# Nanobody substitutions against a Comamonadaceae DUF995 domain-containing protein

Target sequence: MFTRYAISALLCIAAVPAVSEESAPVQSRVFLSKAEIETTLIGKPIISSNLSTGMVSRWQFYSDGRVDFVNQSGPGKASGKWVLNPDGSMCVTMISRTGCRYWFRNEKDGGIANAQTREPNAPTVAEIRFE

Starting nanobody (VHH): QVQLQESGGGLVQAGGSLRLSCTTSGLTFRIITVSWFRQAPGEEREFVGAIRRDSGSTDYADSVKGRFTISRDNAKNTFYLQMNSLKTEDTAVYYCAALARAPGVPYVLYRYWGQGTQVTVSS

Co-folded model of the target and the binder:
């Protein structure tokens, strides 16, 4: 008779589900208000990691509405303007392109990230850390 | 840690095709995104395209859209760059890179690079 150890190991392995969870994390998001965005993001350089492209970039948002961008995955620097809207979105315009994001804190780990909408299951676009 | 190794580079005529592989090892379950970059002599490194490990969603630089396709085989921990309709301007060292979550450190993502593989497109 063959060993029972192999059967037990196979049962443990076979019970592991394969889950693809990249559309949105199943965790609580606390979206930042306009005031919280100002105190949290403005004036501090940040390193942003885009989860779709894997690109890493350095951003600095200035209190006068300017923003600087430096690509850290390749070439490129850019400057632009940012605005905060009453709904808590932050819109950045660079070289005629405008993109808007909603900023949130993940309660599980305290990390700051953003998404294109406030929908609870909206995909995370980028996660940041402070320099 | 995550390690990456590219393979499949070589010499190919303009208009031809080549498939690169990126084999990943180590803590591969932490990988979020695998990306391809390229660097020609005297040039800065340039984004080519990326794929999300779990969903398979892709993104491409405008210069390669319609010609290059990224795919994955999660069972083999391998990612592919299919390059079609190659031009001499595609000559470069090609790198794969992974964006992966750091163990035990919240909101920190590490980027890991392969060593590169040479692609040369002759006219």
């Amino acid at each position: 008779m063959f060993t029972r150890y192999a059967i037990s190991a196979l049962l443990c392995i076979a019970a592991v589900p394969a889950v693809s969870e990249e559309s949105a994390p199943v965790q609580s998001r606390v979206f930042l208000s306009k005031a919280e965005i100002e105190t949290t993001l403005i004036g501090k350089p940040i390193i942003s990691s885009n989860l779709s492209t894997g690109m890493v970039s350095r951003w600095q948002f200035y209190s006068d509405g300017r923003v600087d961008f430096v690509n850290q995955s390749g070439p490129g620097k850019a400057s632009g303007k940012w605005v905060l809207n009453p709904d808590g979105s932050m819109c950045v315009t660079m070289i005629s392109r405008t993109g808007c994001r909603y900023w949130f804190r993940n309660e599980k780990d305290g990390g700051i990230a953003n998404a294109q909408t406030r929908e609870p299951n909206a995909p995370t676009v980028a996660e940041i850390r402070f320099e | 840690q995550v390690q990456l190794q590219e393979s499949g580079g070589g010499l190919v005529q303009a208009g031809g095709s080549l498939r690169l592989s990126c084999t990943t090892s180590g803590l591969t379950f932490r990988i979020i995104t695998v990306s391809w970059f390229r660097q020609a002599p005297g040039e800065e490194r340039e984004f080519v395209g990326a794929i999300r490990r779990d969903s398979g969603s892709t993104d491409y630089a405008d210069s390669v859209k319609g010609r290059f396709t990224i795919s994955r085989d999660n069972a083999k921990n391998t990612f592919y760059l299919q390059m079609n309709s190659l031009k001499t301007e595609d000559t470069a060292v090609y790198y794969c890179a992974a964006l992966a979550r750091a163990p035990g450190v919240p909101y920190v993502l590490y980027r890991y690079w392969g060593q590169g593989t040479q692609v040369t497109v002759s006219s």

Residues are numbered sequentially along each chain, not by an antibody scheme. All structures and outcomes here are computational predictions, and none comes from an assay.

The site centers on target residues S49 to V56, where two strands flank a short loop. The nanobody's CDR1 and CDR2 meet this loop, and its framework reaches target M55, S73 and P75. CDR3 spans the strands and extends to target D109, G111, E127 and R129. Each design is made from and compared with the parent, the best design up to that point.

Design 1 is D54→S in CDR2, where the nanobody's aspartate has no steady contact with the target. It ranks far worse than the starting nanobody. No reliable bound pose emerges, and the contacts do not explain why.

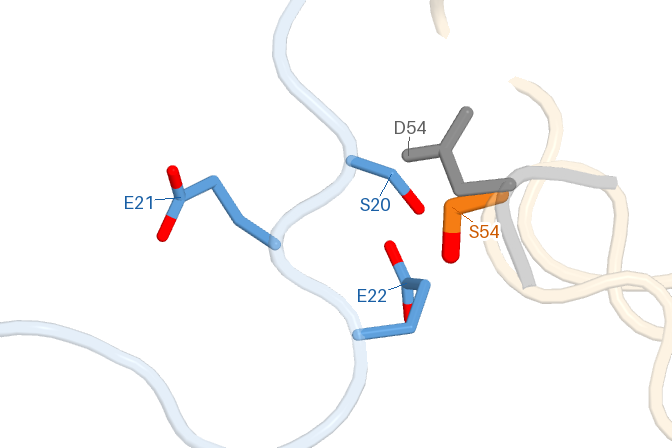
D54→S laid onto the parent's pose near target S20, E21 and E22, with the old side chain gray, the new one orange and target residues blue. These views use one predicted model apiece and draw its polar contacts as dashes; the description keeps to bonds found in a majority of the models.

Design 2 makes T33→Y in CDR1. The threonine hydrogen-bonds to the backbone of target L51 and rests against target G54. The substitution is predicted to impair binding severely, leaving the complex poorly defined. Tyrosine probably cannot reproduce a short hydrogen bond so close to the target's main chain.

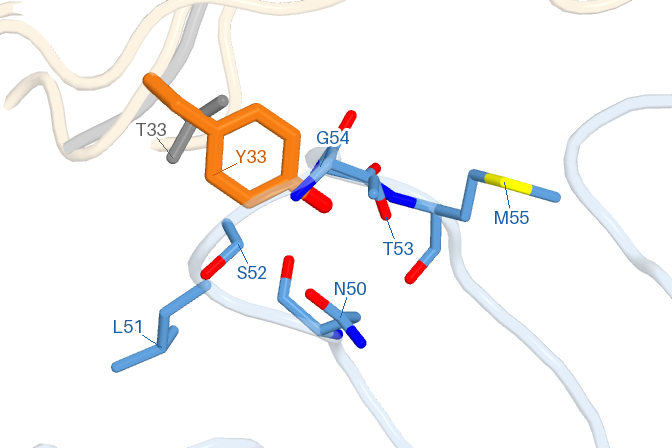
T33→Y laid onto the parent's pose beside target N50 to M55.

Design 3 returns to the nanobody's D54, which lacks a lasting target contact, with D54→H. Predicted binding diminishes sharply, and the placement is uncertain. Since both a small and a larger replacement fare badly, the aspartate may help shape CDR2, though the contacts cannot show this.

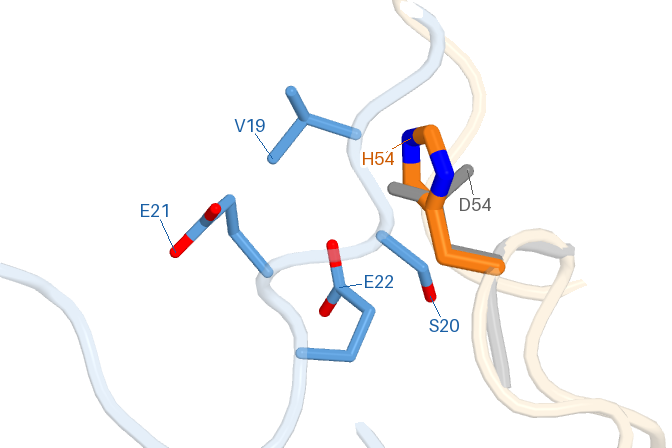
D54→H laid onto the parent's pose near target V19 to E22.

Design 4, T33→A, shortens the CDR1 side chain that meets target L51 and G54. It ranks much worse and has no dependable pose. Alanine adds no bulk, so crowding cannot explain both substitutions here. The likelier common cause is the loss of threonine's well-placed hydroxyl.

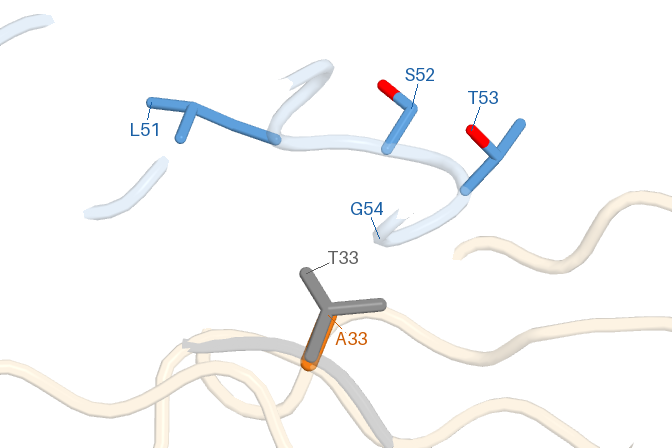
T33→A laid onto the parent's pose beside target L51 to G54.

Design 5 makes R111→Q in CDR3. The arginine lies against target V56 and S73, with hydrogen bonds to S73 and the Q72 backbone. The substitution is predicted to boost binding greatly, and this design becomes the parent. Glutamine keeps the V56 contact and the S73 bond but trades the bond to Q72 for one to the target's G54 backbone. Nanobody F37 also gains contact with target M55. A shorter, neutral side chain probably lets this uncharged patch sit more snugly.

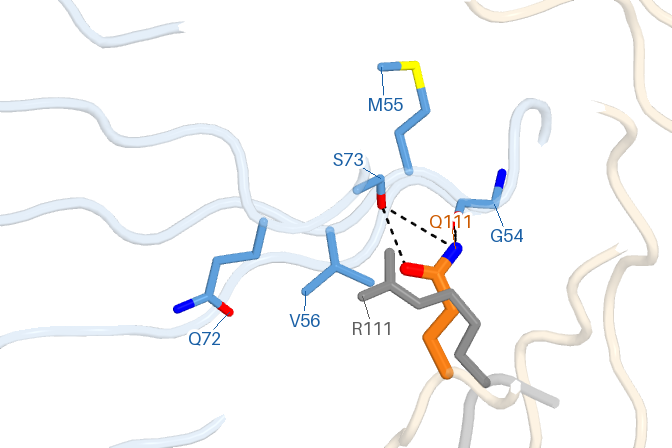
R111→Q beside target G54, M55, V56, Q72 and S73.

Design 6 is L99→V in CDR3, where leucine nestles against target S49, L51 and G54. It ranks far below the new parent. Valine touches only G54, so it appears one carbon too short to fill the space.

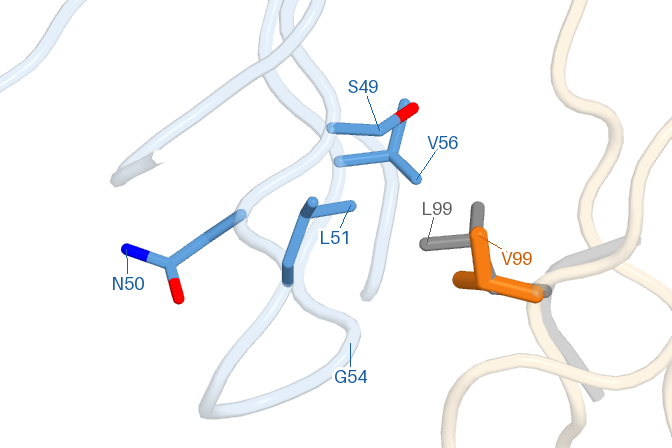
L99→V among target S49, N50, L51, G54 and V56.

Design 7 makes Q111→T, replacing the glutamine that contacts target V56 and bonds to S73 and the G54 backbone. It is predicted to diminish binding greatly, and no trustworthy pose is found. Threonine is also neutral and polar, but probably lacks the reach to bridge both partners.

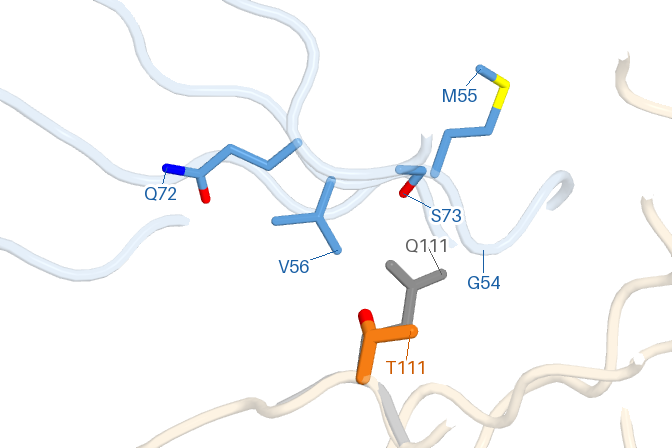
Q111→T laid onto the parent's pose near target G54 to V56, Q72 and S73.

Design 8, R101→G, removes the CDR3 side chain that forms a salt bridge with target E127. The result ranks much worse, with no settled binding mode. Losing the charge pair is the likely cause, although glycine may also loosen the loop.

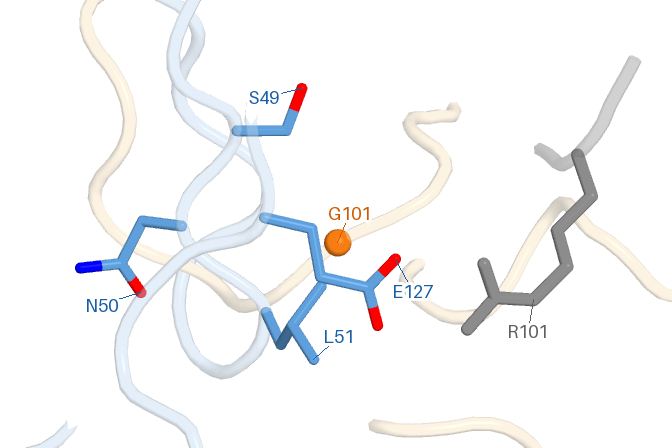
R101→G laid onto the parent's pose near target S49 to L51 and E127.

Design 9 makes R101→I, putting a branched hydrocarbon in place of the same partner of target E127. This too is predicted to impair binding heavily, and the pose is unreliable. Isoleucine is far less flexible than glycine yet does not rescue the position, which points to the missing salt bridge.

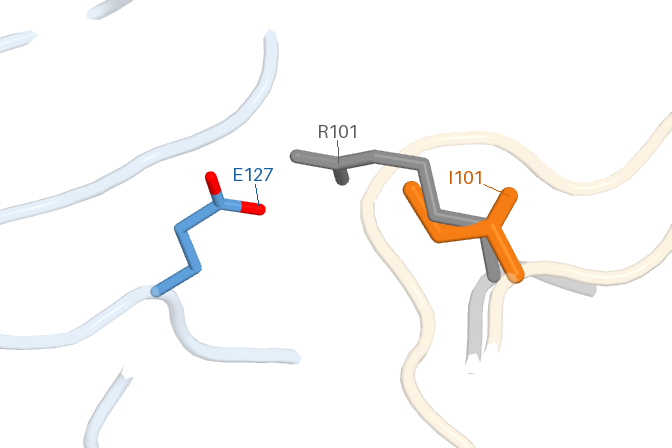
R101→I laid onto the parent's pose near target E127.

Design 10 is P106→S in CDR3, where proline only grazes target D109. It ranks about level with the parent and is not carried forward. Serine forms a hydrogen bond to D109, but such a bond at the rim may be worth little more than the bonds to water it replaces.

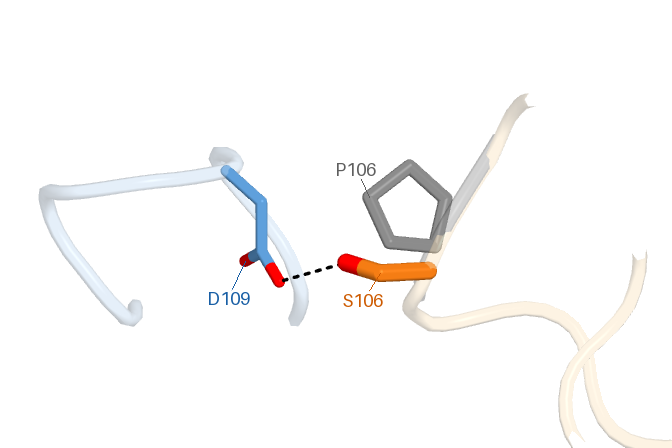
P106→S beside target D109.

Design 11 makes Y107→N in CDR3. In the parent, the tyrosine leans on target D109 and G111. Predicted binding is essentially unchanged, and the parent stays. Asparagine only brushes target G111, E127, I128 and R129, which suggests that the ring's packing contributes little.

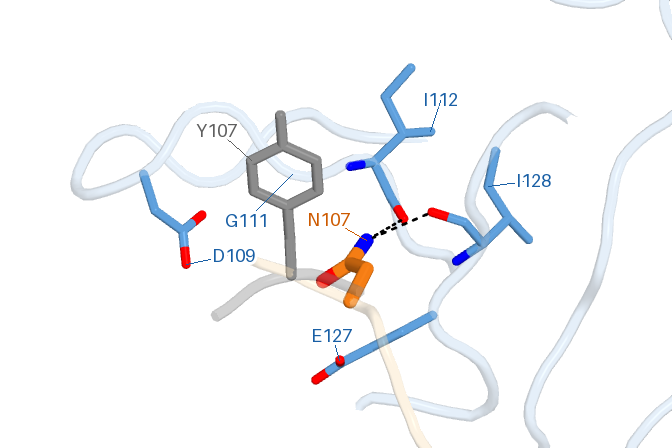
Y107→N near target D109, G111, I112, E127 and I128.

Design 12, L99→W, puts the largest aromatic side chain where leucine meets target S49, L51 and G54. It ranks far worse and yields no credible pose. The indole is probably too big for a space so near the target's backbone.

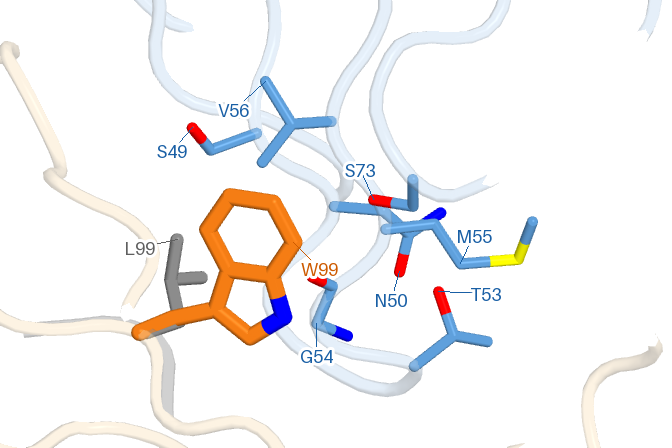
L99→W laid onto the parent's pose near target S49, N50, T53 to V56 and S73.

Design 13 makes L99→Y at the same contact with target S49, L51 and G54. A steep drop in binding is predicted, with the nanobody's position left in doubt. Either the ring's bulk or the burial of its hydroxyl could be responsible.

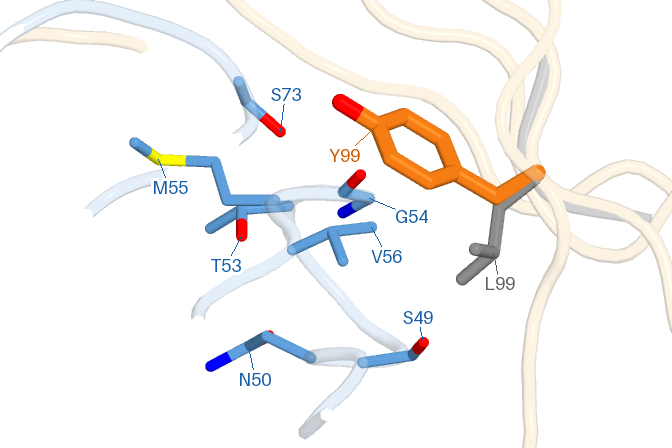
L99→Y laid onto the parent's pose near target S49, N50, T53 to V56 and S73.

Design 14 is L99→F, which keeps the side chain facing target S49, L51 and G54 purely hydrophobic. It also ranks far below the parent, without a convincing pose. Phenylalanine has no hydroxyl, so size and shape are the likelier problem. Taken with valine, the aromatics suggest a space closely matched to leucine.

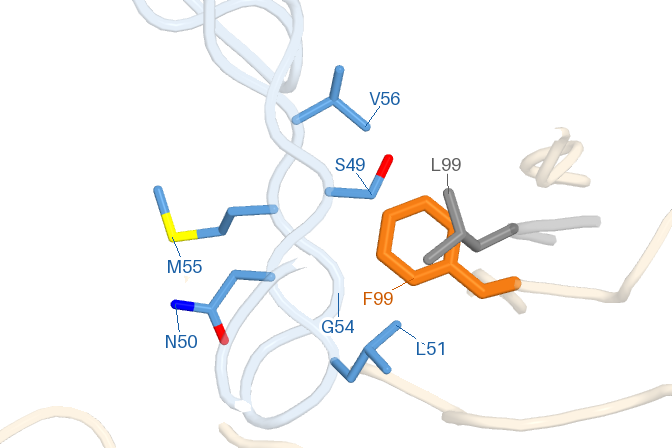
L99→F among target S49 to L51 and G54 to V56.

Design 15 makes D59→F in CDR2, where the aspartate makes only glancing contact with target S52 and T53. The substitution is predicted to improve binding, and this design becomes the parent. Phenylalanine packs against target T53, the helix residue L11 and the loop residue V19. The gain probably comes from replacing an underused charge with a ring that gathers these nonpolar groups into a cluster.

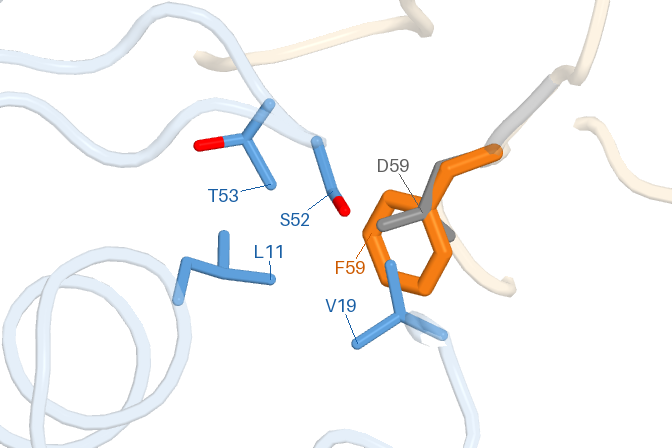
D59→F beside target L11, V19, S52 and T53, with the previous parent laid onto the new pose.

Design 16 repeats L99→Y on the parent carrying F59, where leucine still touches target S49, L51 and G54. It again ranks far worse and gives no firm pose. The added packing in CDR2 does not appear to offset a poor fit here.

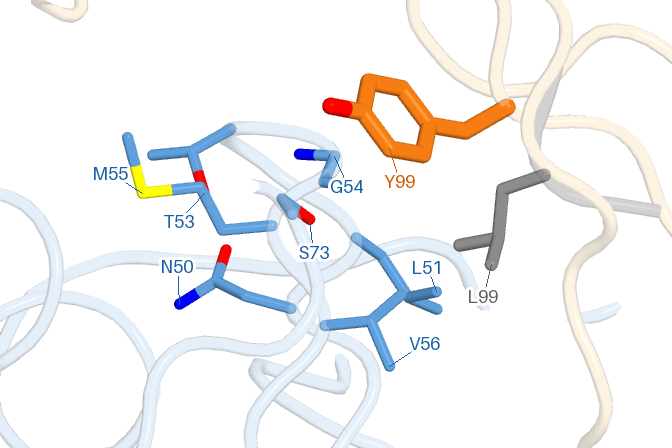
L99→Y near target N50, L51, T53 to V56 and S73.

The best design overall is design 15, which carries R111→Q and D59→F and ranks far better than the starting nanobody.

Final nanobody: QVQLQESGGGLVQAGGSLRLSCTTSGLTFRIITVSWFRQAPGEEREFVGAIRRDSGSTFYADSVKGRFTISRDNAKNTFYLQMNSLKTEDTAVYYCAALARAPGVPYVLYQYWGQGTQVTVSS

Its interface is modelled with confidence and includes further contacts that are not tested individually. Nanobody E44 forms a salt bridge with target R4, and nanobody R52 and S55 both engage target E22. Nanobody F47 joins the packing on target L11, while V108, L109 and Y110 in CDR3 meet target R129.

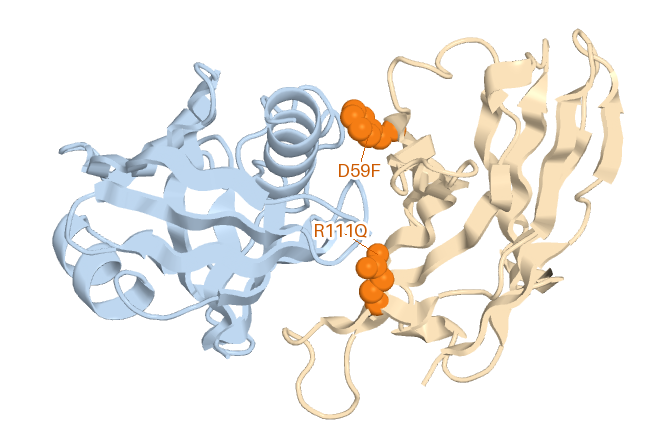
The final complex, with the target pale blue, the nanobody pale orange and the side chains that differ from the start as orange spheres.

Against this target, the predictions favor a close fit around the L51 to G54 loop, with hydrogen bonds to its backbone. On the nanobody, that means a small hydroxyl-bearing threonine at 33, a medium-sized aliphatic leucine at 99, and a neutral glutamine at 111 long enough to reach both target G54 and S73. They also favor arginine at 101 opposite target E127, and a hydrophobic ring at 59 against target L11, V19 and T53. Nanobody positions 106 and 107 tolerate the small polar residues tried, with no predicted gain. The predictions argue against shrinking or enlarging the side chains at 33 and 99, shortening the glutamine at 111, and removing the charge at 101. They also disfavor replacing nanobody D54, even though it has no steady contact with the target.